# Nanobody design against a Mor transcription activator domain

The target is a Mor transcription activator domain-containing protein from Prevotellaceae.

Target sequence: MTIAEFLEKYEAVVKFMDDNHILTHDVKFVPLFNKAKEMIARGEKVAYVTSVLSDEYKITDRTVYALIKRLGTDLK

Starting nanobody, numbered sequentially along the chain: QVQLQESGGGLVQAGGSLRLSCAASGNTSSIFRVGWYRQAPGKEREFVAGILVDAGIYADSVKGRFTISRDNAKNTVYLQMNSLKPEDTAVYYCAAELEYSEPSYWGQGTQVTVSS

Modelled complex:
Amino acid sequence: MTIAEFLEKYEAVVKFMDDNHILTHDVKFVPLFNKAKEMIARGEKVAYVTSVLSDEYKITDRTVYALIKRLGTDLK
Amino acid sequence: QVQLQESGGGLVQAGGSLRLSCAASGNTSSIFRVGWYRQAPGKEREFVAGILVDAGIYADSVKGRFTISRDNAKNTVYLQMNSLKPEDTAVYYCAAELEYSEPSYWGQGTQVTVSS
């Protein structure tokens, strides 16, 4: 299957992702978002959660906050 | 400075429902997250529910019974508490957490009492 064939077959999904500004590269950070939710459900403070995830994924605190903001937003 | 005011507490029979409100005022644009906590007499404060952007997060003890929601136009977060049990009896607090280790802000609390 070529890239063109994939995009044609899944055109509706691809357009939906584009319309909602879904970044395909964020897929590798879905576990980060799920771990944030798990830690918060245990009562951890958000500042601690973000510092742990920053260290684990080797990204800045600012990037962790940005990922949480994007991944936590409901679809329209 | 952020001010939080809880409301909606009271006395209810087991199996009943209450809706708590947490109204935020002041510099509300600085708030990253709002959460609900509770403290029963002689116990430590525990997390109940929080909203992370649009995602509701729940402690295991309240999953399926409590629902958190937000009205951005009113700067208010709601906790709908259904199927209440005597062990849910506590003072319920809302807390606002800011980014980057900024101080958290707490409401004064609202009493919830569930009679058997």

Everything said here about structure and binding is predicted by a computer model, and none of it has been measured.

1. The predicted consequence of D54E with Y100G is weaker binding. In the nanobody's CDR2, Glu54 does what Asp54 does: it hydrogen bonds to the backbone of target Gly72 and Asp74, rests against Thr73, and holds a negative charge near the negative Asp74. In CDR3, Gly100 keeps a backbone hydrogen bond to target Tyr65 but gives up the tyrosine's packing against Asp61, Arg62 and Tyr65. Either the longer acid or the missing ring could be responsible. The starting design remains the parent sequence.

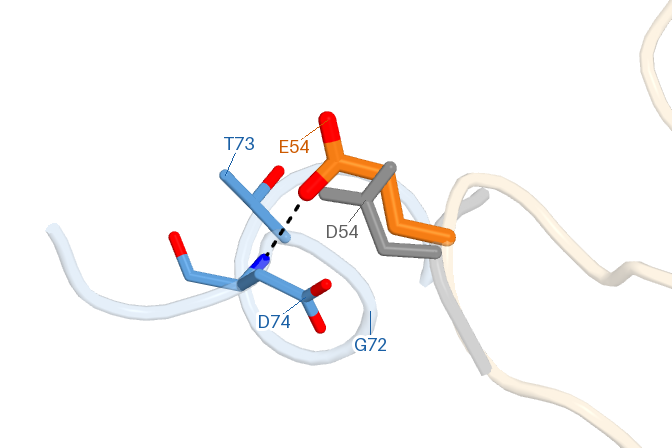
D54E beside target Gly72, Thr73 and Asp74, with the old side chain in gray, the new one in orange and the target in blue. These views use one predicted model apiece and draw its polar contacts as dashes; the description keeps to bonds found in a majority of the models.

2. When V53L, D54K and E99S are introduced into the parent sequence, predicted binding is much weaker. The model cannot place this mutant reliably, so we have only the old contacts to go on. Val53 in CDR2 nestles against target Ile68, Lys69 and Gly72, where leucine may be too long. Glu99 in CDR3 forms a salt bridge with target Lys69, which serine cannot do. A lysine at 54 looks like a natural partner for target Asp74, but any benefit is invisible in this combination.

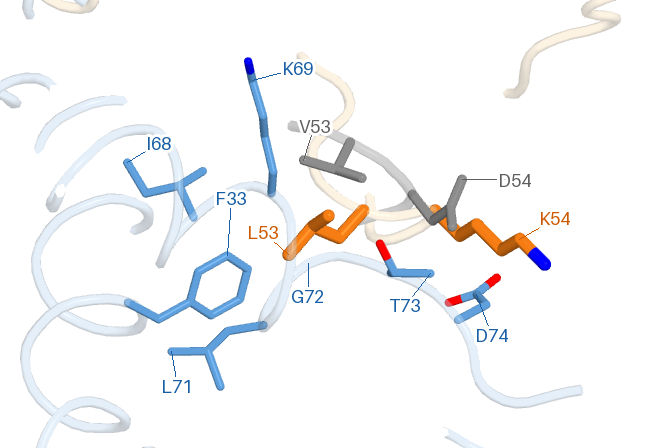
V53L and D54K laid onto the parent pose, near target Ile68, Lys69, Gly72 and Asp74.

3. If I had to sum up the prediction for D54N, I57D and A59F in a word, it'd be worse. All three sit in CDR2, and the nanobody shifts on the target. Asn54 loses the hydrogen bonds to target Gly72 and Asp74 and only grazes Lys69. Ile57 normally lies against target Lys37, Ile40 and Ala41, whereas Asp57 just brushes Asp74. Phe59 finds no lasting partner, losing alanine's faint touch on target Ala41. The nanobody's Arg33 gains hydrogen bonds to the target backbone, but its Leu52 and Val53 come away from target Ile68. Putting a charge on a largely nonpolar patch plausibly contributes to the shift.

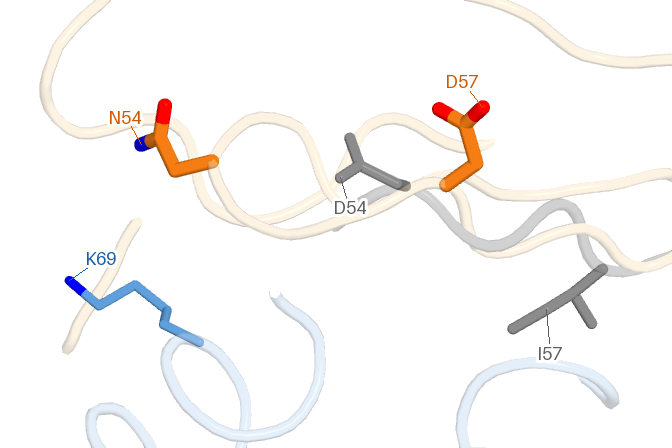
D54N and I57D with target Lys69, showing the old binder laid onto the new pose.

4. For F32L, V53L and S101N, the expected consequence is greatly weakened binding. No dependable pose emerges. In the parent, Phe32 of CDR1 spreads across target Val46, Tyr65, Ile68 and Lys69, and Val53 shares the Ile68 and Lys69 surface. Shrinking one side chain while lengthening the other may spoil their joint fit. Ser101 in CDR3 only skims target Ala47, so it seems to have less to lose.

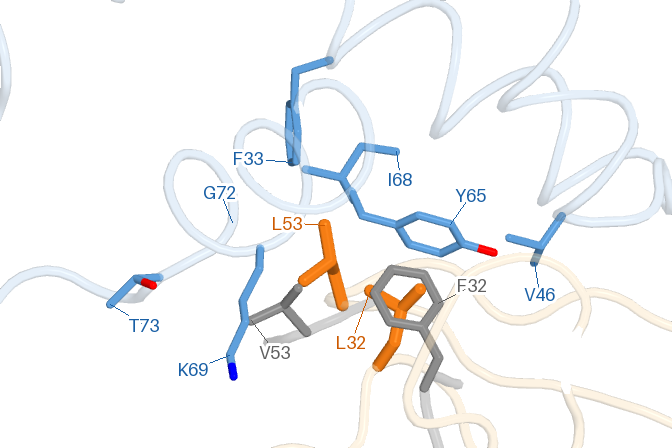
V53L and F32L among target Val46, Tyr65, Ile68, Lys69 and Gly72.

5. With Y100G and S104V in CDR3, predicted binding is essentially unchanged. Gly100 again sheds the ring's packing while keeping the backbone hydrogen bond to target Tyr65. Val104 settles against target Lys45, which serine hardly reaches. The tyrosine may be dispensable, or the valine may make up for its loss. The first reading would point to D54E as the trouble in mutant 1. Neither substitution is carried forward.

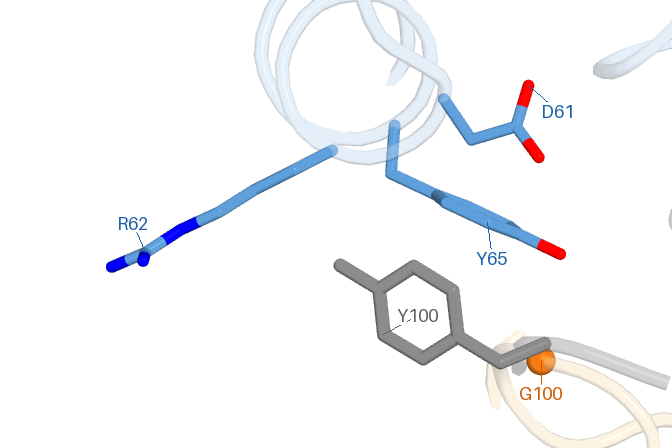
Y100G next to target Asp61, Arg62 and Tyr65.

6. In a phrase, the forecast for L52G, V53P and Y58R is far worse. The model finds no trustworthy arrangement for this altered CDR2. Leu52 ordinarily fills the space by target Phe33, Ile40 and Ile68, and glycine has no side chain to put there. Proline at 53 restricts the backbone just ahead of the hydrogen bonds made by residue 54. Both seem likelier causes than replacing Tyr58, which has only a glancing contact with target Ala41.

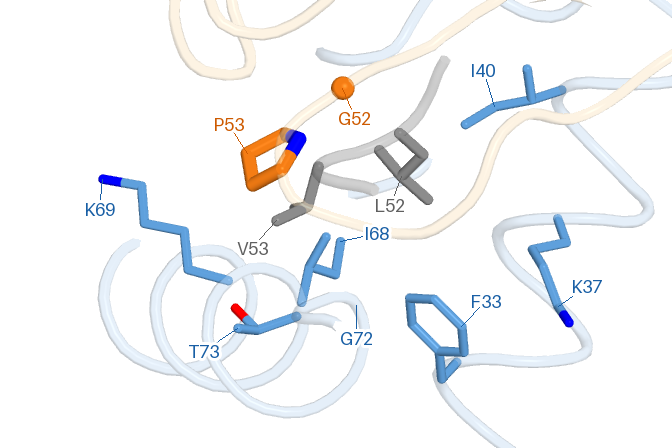
L52G and V53P laid onto the parent pose, near target Phe33, Ile40, Ile68, Lys69 and Gly72.

7. The modelled consequence of I57L with E97P is a large drop in binding. Here too the pose is uncertain. Glu97 in CDR3 leans on target Val46 and hydrogen bonds to its backbone. Proline lacks the acidic group and could also bend the base of the loop. Leucine at 57 stays hydrophobic but branches differently from isoleucine, which may matter against target Ile40 and Ala41.

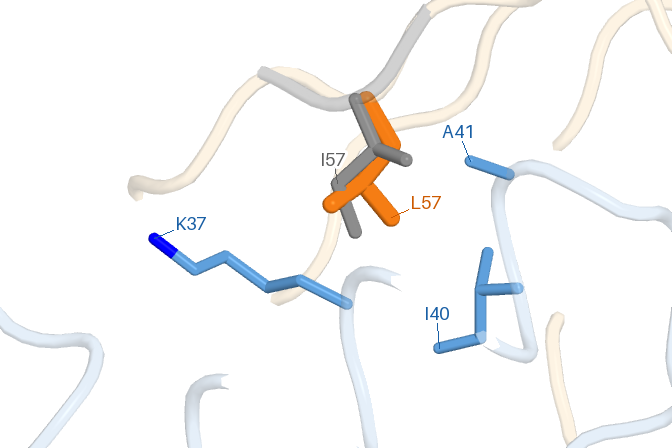
I57L laid onto the parent pose, beside target Lys37, Ile40 and Ala41.

8. When F32S, V53I and Y58I go into the parent sequence, binding is predicted to fall sharply. Small, polar Ser32 keeps none of phenylalanine's contacts. Ile53 still meets target Lys69 and Gly72 but loses Ile68, while Ile58 stays as marginal as the tyrosine. The loosening spreads: nanobody Arg33 leaves target Ile40, framework Phe47 leaves target Gly43, and Glu97 loses its hydrogen bond to target Val46. This suggests that the ring at 32 helps seat the surrounding loops, although V53I may share the blame.

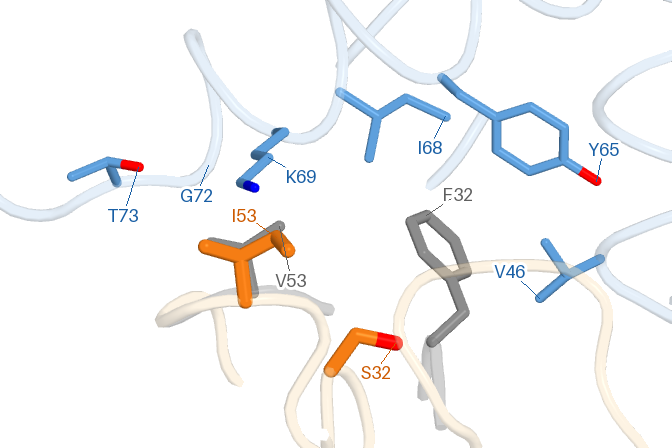
V53I and F32S with target Val46, Tyr65, Ile68, Lys69 and Gly72.

9. If I had to sum up V53I, I57A and Y58W, the prediction would be much worse. The model settles on no convincing complex. Alanine at 57 would cover less of target Lys37, Ile40 and Ala41, and tryptophan adds bulk at a position that hardly meets the target. Every mutant so far that replaces Val53 has fared very poorly. That hints at a tight fit, though the valine is never changed alone.

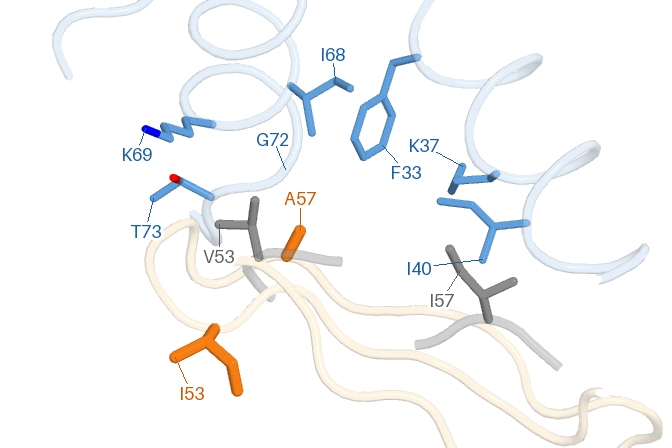
V53I and I57A laid onto the parent pose, near target Lys37, Ile40, Ile68, Lys69 and Gly72.

10. The computed consequence of F32I, L52F and S104N is weakened binding. Ile32 holds on to target Val46 and Tyr65 but no longer reaches Ile68 or Lys69. Phe52 keeps leucine's partners and adds target Val46, while Asn104, like serine, only grazes target Lys45. Elsewhere, nanobody Glu99 presses closer to target Lys69, and Phe47 slips off target Ile40. A new ring at 52 apparently does not make up for the one removed at 32.

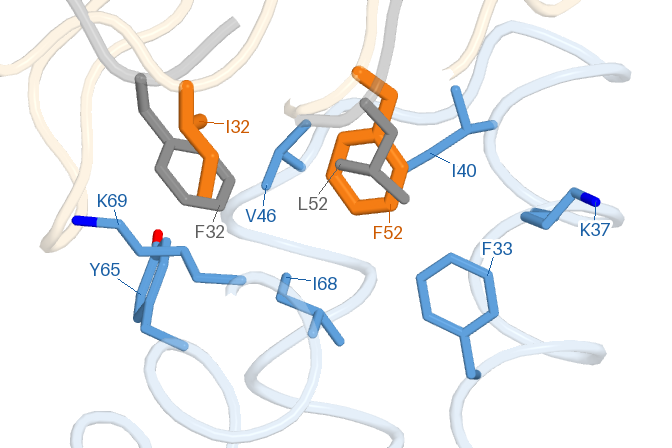
L52F and F32I among target Phe33, Ile40, Val46, Tyr65, Ile68 and Lys69.

11. Once D54E and Y100H are introduced, the model expects weaker binding. Glu54 again reproduces the aspartate's contacts, including the close approach to the like charge of target Asp74. His100 keeps both the packing and the backbone hydrogen bond with target Tyr65, but loses Asp61 and Arg62. Having a ring at 100 therefore does not rescue the pairing in mutant 1, which adds a little suspicion to the glutamate.

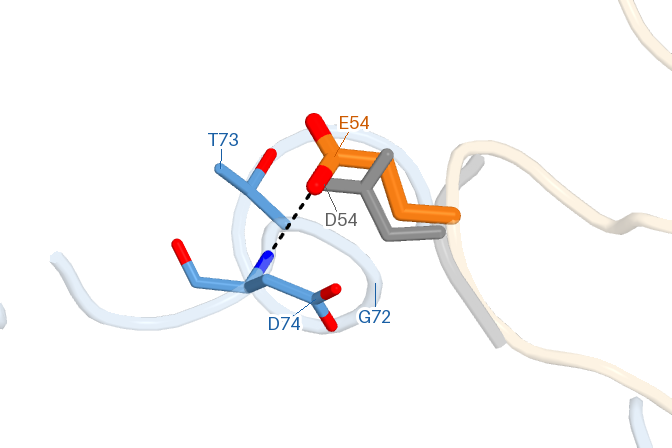
D54E alongside target Gly72, Thr73 and Asp74.

12. My one-word summary of the prediction for I57F with Y100W is worse. Phe57 touches the same target residues as isoleucine. Trp100 lies against target Thr50 and Tyr65, giving up Asp61, Arg62 and the backbone hydrogen bond. Meanwhile, nanobody Phe32 loses target Lys69, and Phe47 loses target Ile40 and Gly43. The larger side chains may be nudging their neighbours off the surface.

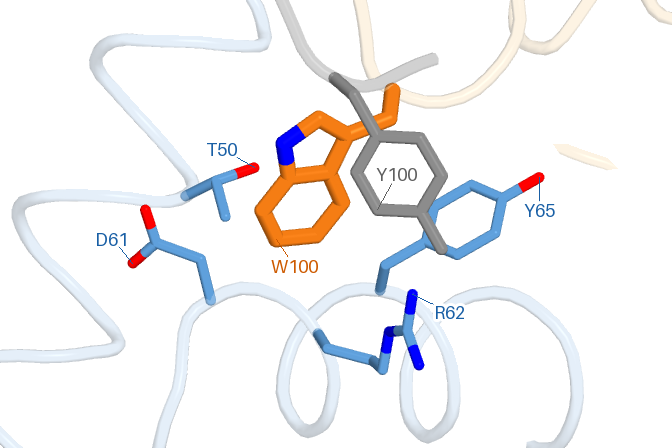
Y100W near target Thr50, Asp61, Arg62 and Tyr65, with the old binder laid onto the new pose.

13. The predicted consequence of D54E, G56L and Y100G is much stronger binding. This is mutant 1 plus G56L, so the leucine accounts for the turnaround, at least in this background. The contacts do not explain why. Neither glycine nor leucine at this CDR2 position stays in touch with the target, Glu54 and Gly100 behave as before, and nanobody Phe47 even loses target Gly43. One possibility is that replacing a flexible glycine steadies the loop in a useful shape. All three substitutions are carried forward in the new parent sequence.

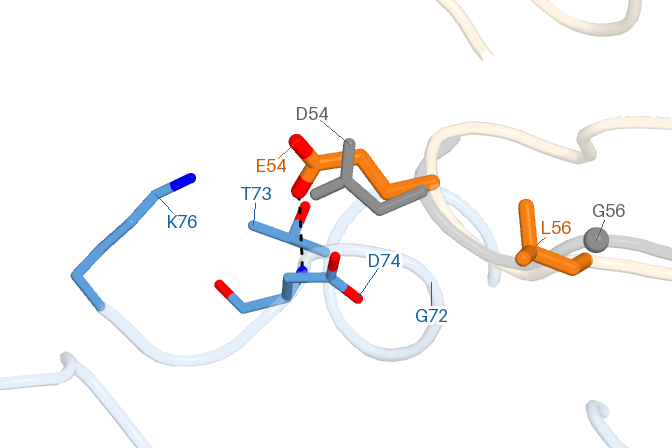
D54E and G56L near target Gly72, Thr73, Asp74 and Lys76.

14. When T28V and E54S are introduced into this new parent, predicted binding improves. Ser54 keeps the main-chain hydrogen bond to target Gly72 and still rests against Asp74, though it lets go of Thr73 and the hydrogen bond to Asp74. It also removes the negative charge beside that aspartate. Relief of repulsion is a tempting explanation, but neutral Asn54 and positive Lys54 appear in poorer mutants, so it is no guarantee. Nanobody Glu102 also gains contact with target Ala47. Residue 28 in CDR1 has no lasting target contact before or after, yet an indirect effect cannot be excluded. This mutant becomes the parent sequence.

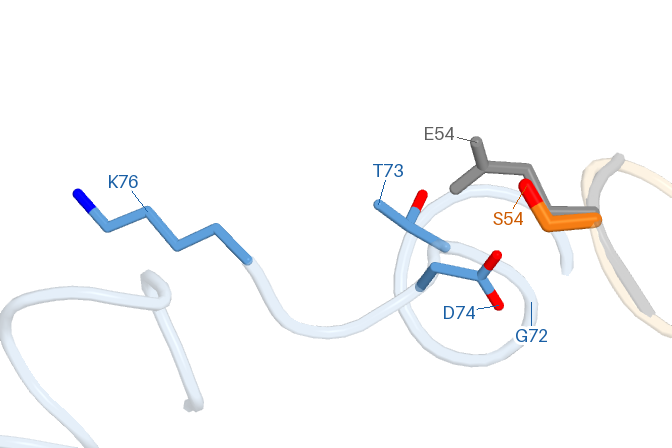
E54S beside target Gly72, Thr73, Asp74 and Lys76.

15. Put briefly, the outlook for L52P with S101N is far worse predicted binding. The model offers no reliable pose. In the current parent, Leu52 bridges target Ile40 and Ile68, and proline would both shorten that reach and constrain CDR2. Ser101 only brushes target Ala47 and Tyr65, making the proline the more obvious suspect. Still, S101N also appears in the much weaker mutant 4, so it cannot be cleared.

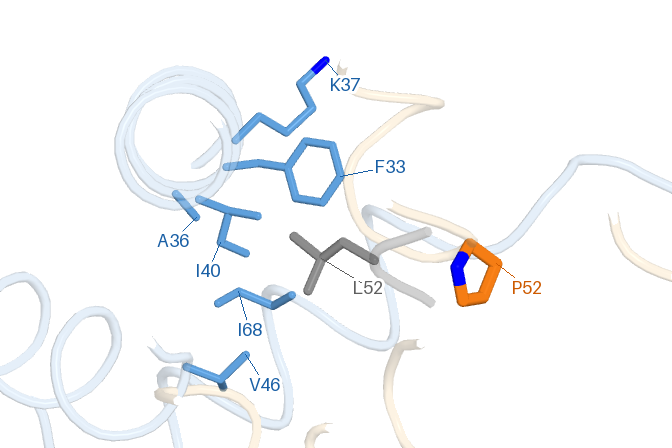
L52P laid onto the parent pose, near target Phe33, Ile40, Val46 and Ile68.

16. For A55M with I57V, the expected consequence is a steep loss of binding. Met55 in CDR2 keeps alanine's contact with target Phe33 and extends to Lys37, while the shorter Val57 loses Lys37 and retains Ile40 and Ala41. Nanobody Ser54 trades its packing against target Asp74 for added hydrogen bonds to the target backbone, and Phe47 regains target Gly43. These modest rearrangements do not account for so large a drop. Methionine may crowd the loop, or valine may underfill its site.

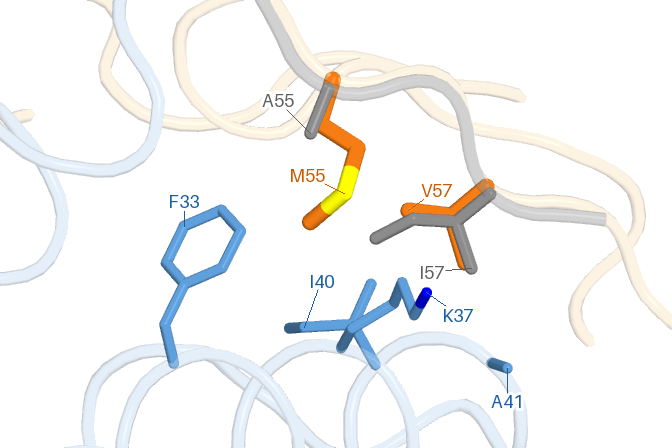
I57V and A55M against target Phe33, Lys37, Ile40 and Ala41.

17. With R33D, S54A and E102L in the parent sequence, modelled binding is greatly weakened. The complex can no longer be predicted with confidence. Arg33 in CDR1 lies along target Ile40 and Val46, presumably using its long carbon chain, and aspartate is both shorter and oppositely charged. Ser54 and Glu102 hydrogen bond to target Gly72 and Lys45, respectively, through their backbones, which alanine and leucine could in principle still do. That makes R33D the leading suspect, without isolating it.

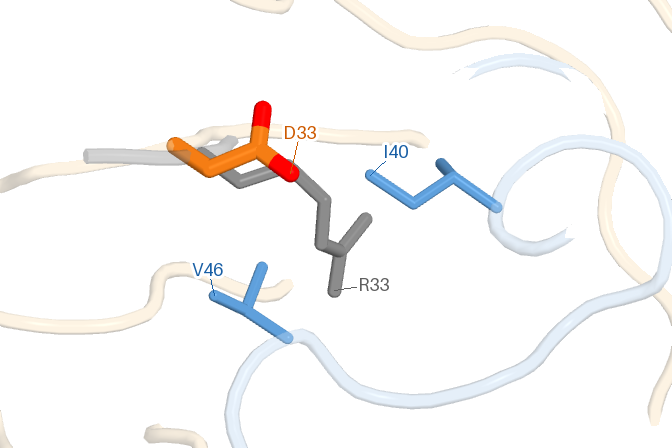
R33D laid onto the parent pose, beside target Ile40 and Val46.

The best design overall is mutant 14, which differs from the start by T28V, D54S, G56L and Y100G. It is predicted to bind far better than the starting nanobody, and the model is confident of its interface.

Final sequence: QVQLQESGGGLVQAGGSLRLSCAASGNVSSIFRVGWYRQAPGKEREFVAGILVSALIYADSVKGRFTISRDNAKNTVYLQMNSLKPEDTAVYYCAAELEGSEPSYWGQGTQVTVSS

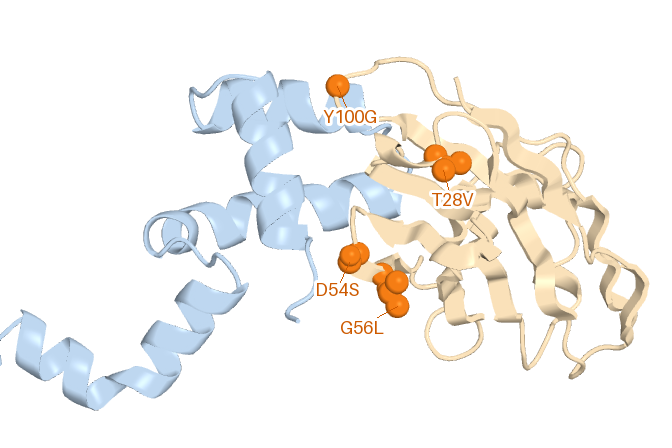
The final complex, with the target in pale blue, the nanobody in pale orange and the side chains that differ from the start as orange spheres.

The predictions favor a binder that closely covers the target's nonpolar surface around Ile40, Val46 and Ile68. On the nanobody, that means an aromatic Phe32, a long Arg33, framework Phe47, and the aliphatic trio of Leu52, Val53 and Ile57, with a small Ala55 against target Phe33. Around this core, the favored design keeps Glu97 for the backbone of target Val46, Glu99 for the salt bridge to target Lys69, and backbone hydrogen bonds from residues 54 and 102 to target Gly72 and Lys45.

The model also favors leucine at nanobody position 56, despite its lack of direct contact, and more tentatively a small, neutral serine at 54, next to target Asp74. A large side chain at 100 appears unnecessary. The changes to avoid are smaller residues at 32, prolines at 52, 53 or 97, acids at 33 or 57, and even conservative swaps at 53 and 57. Each of these comes only in combination with other substitutions, so they are best read as patterns in the predictions.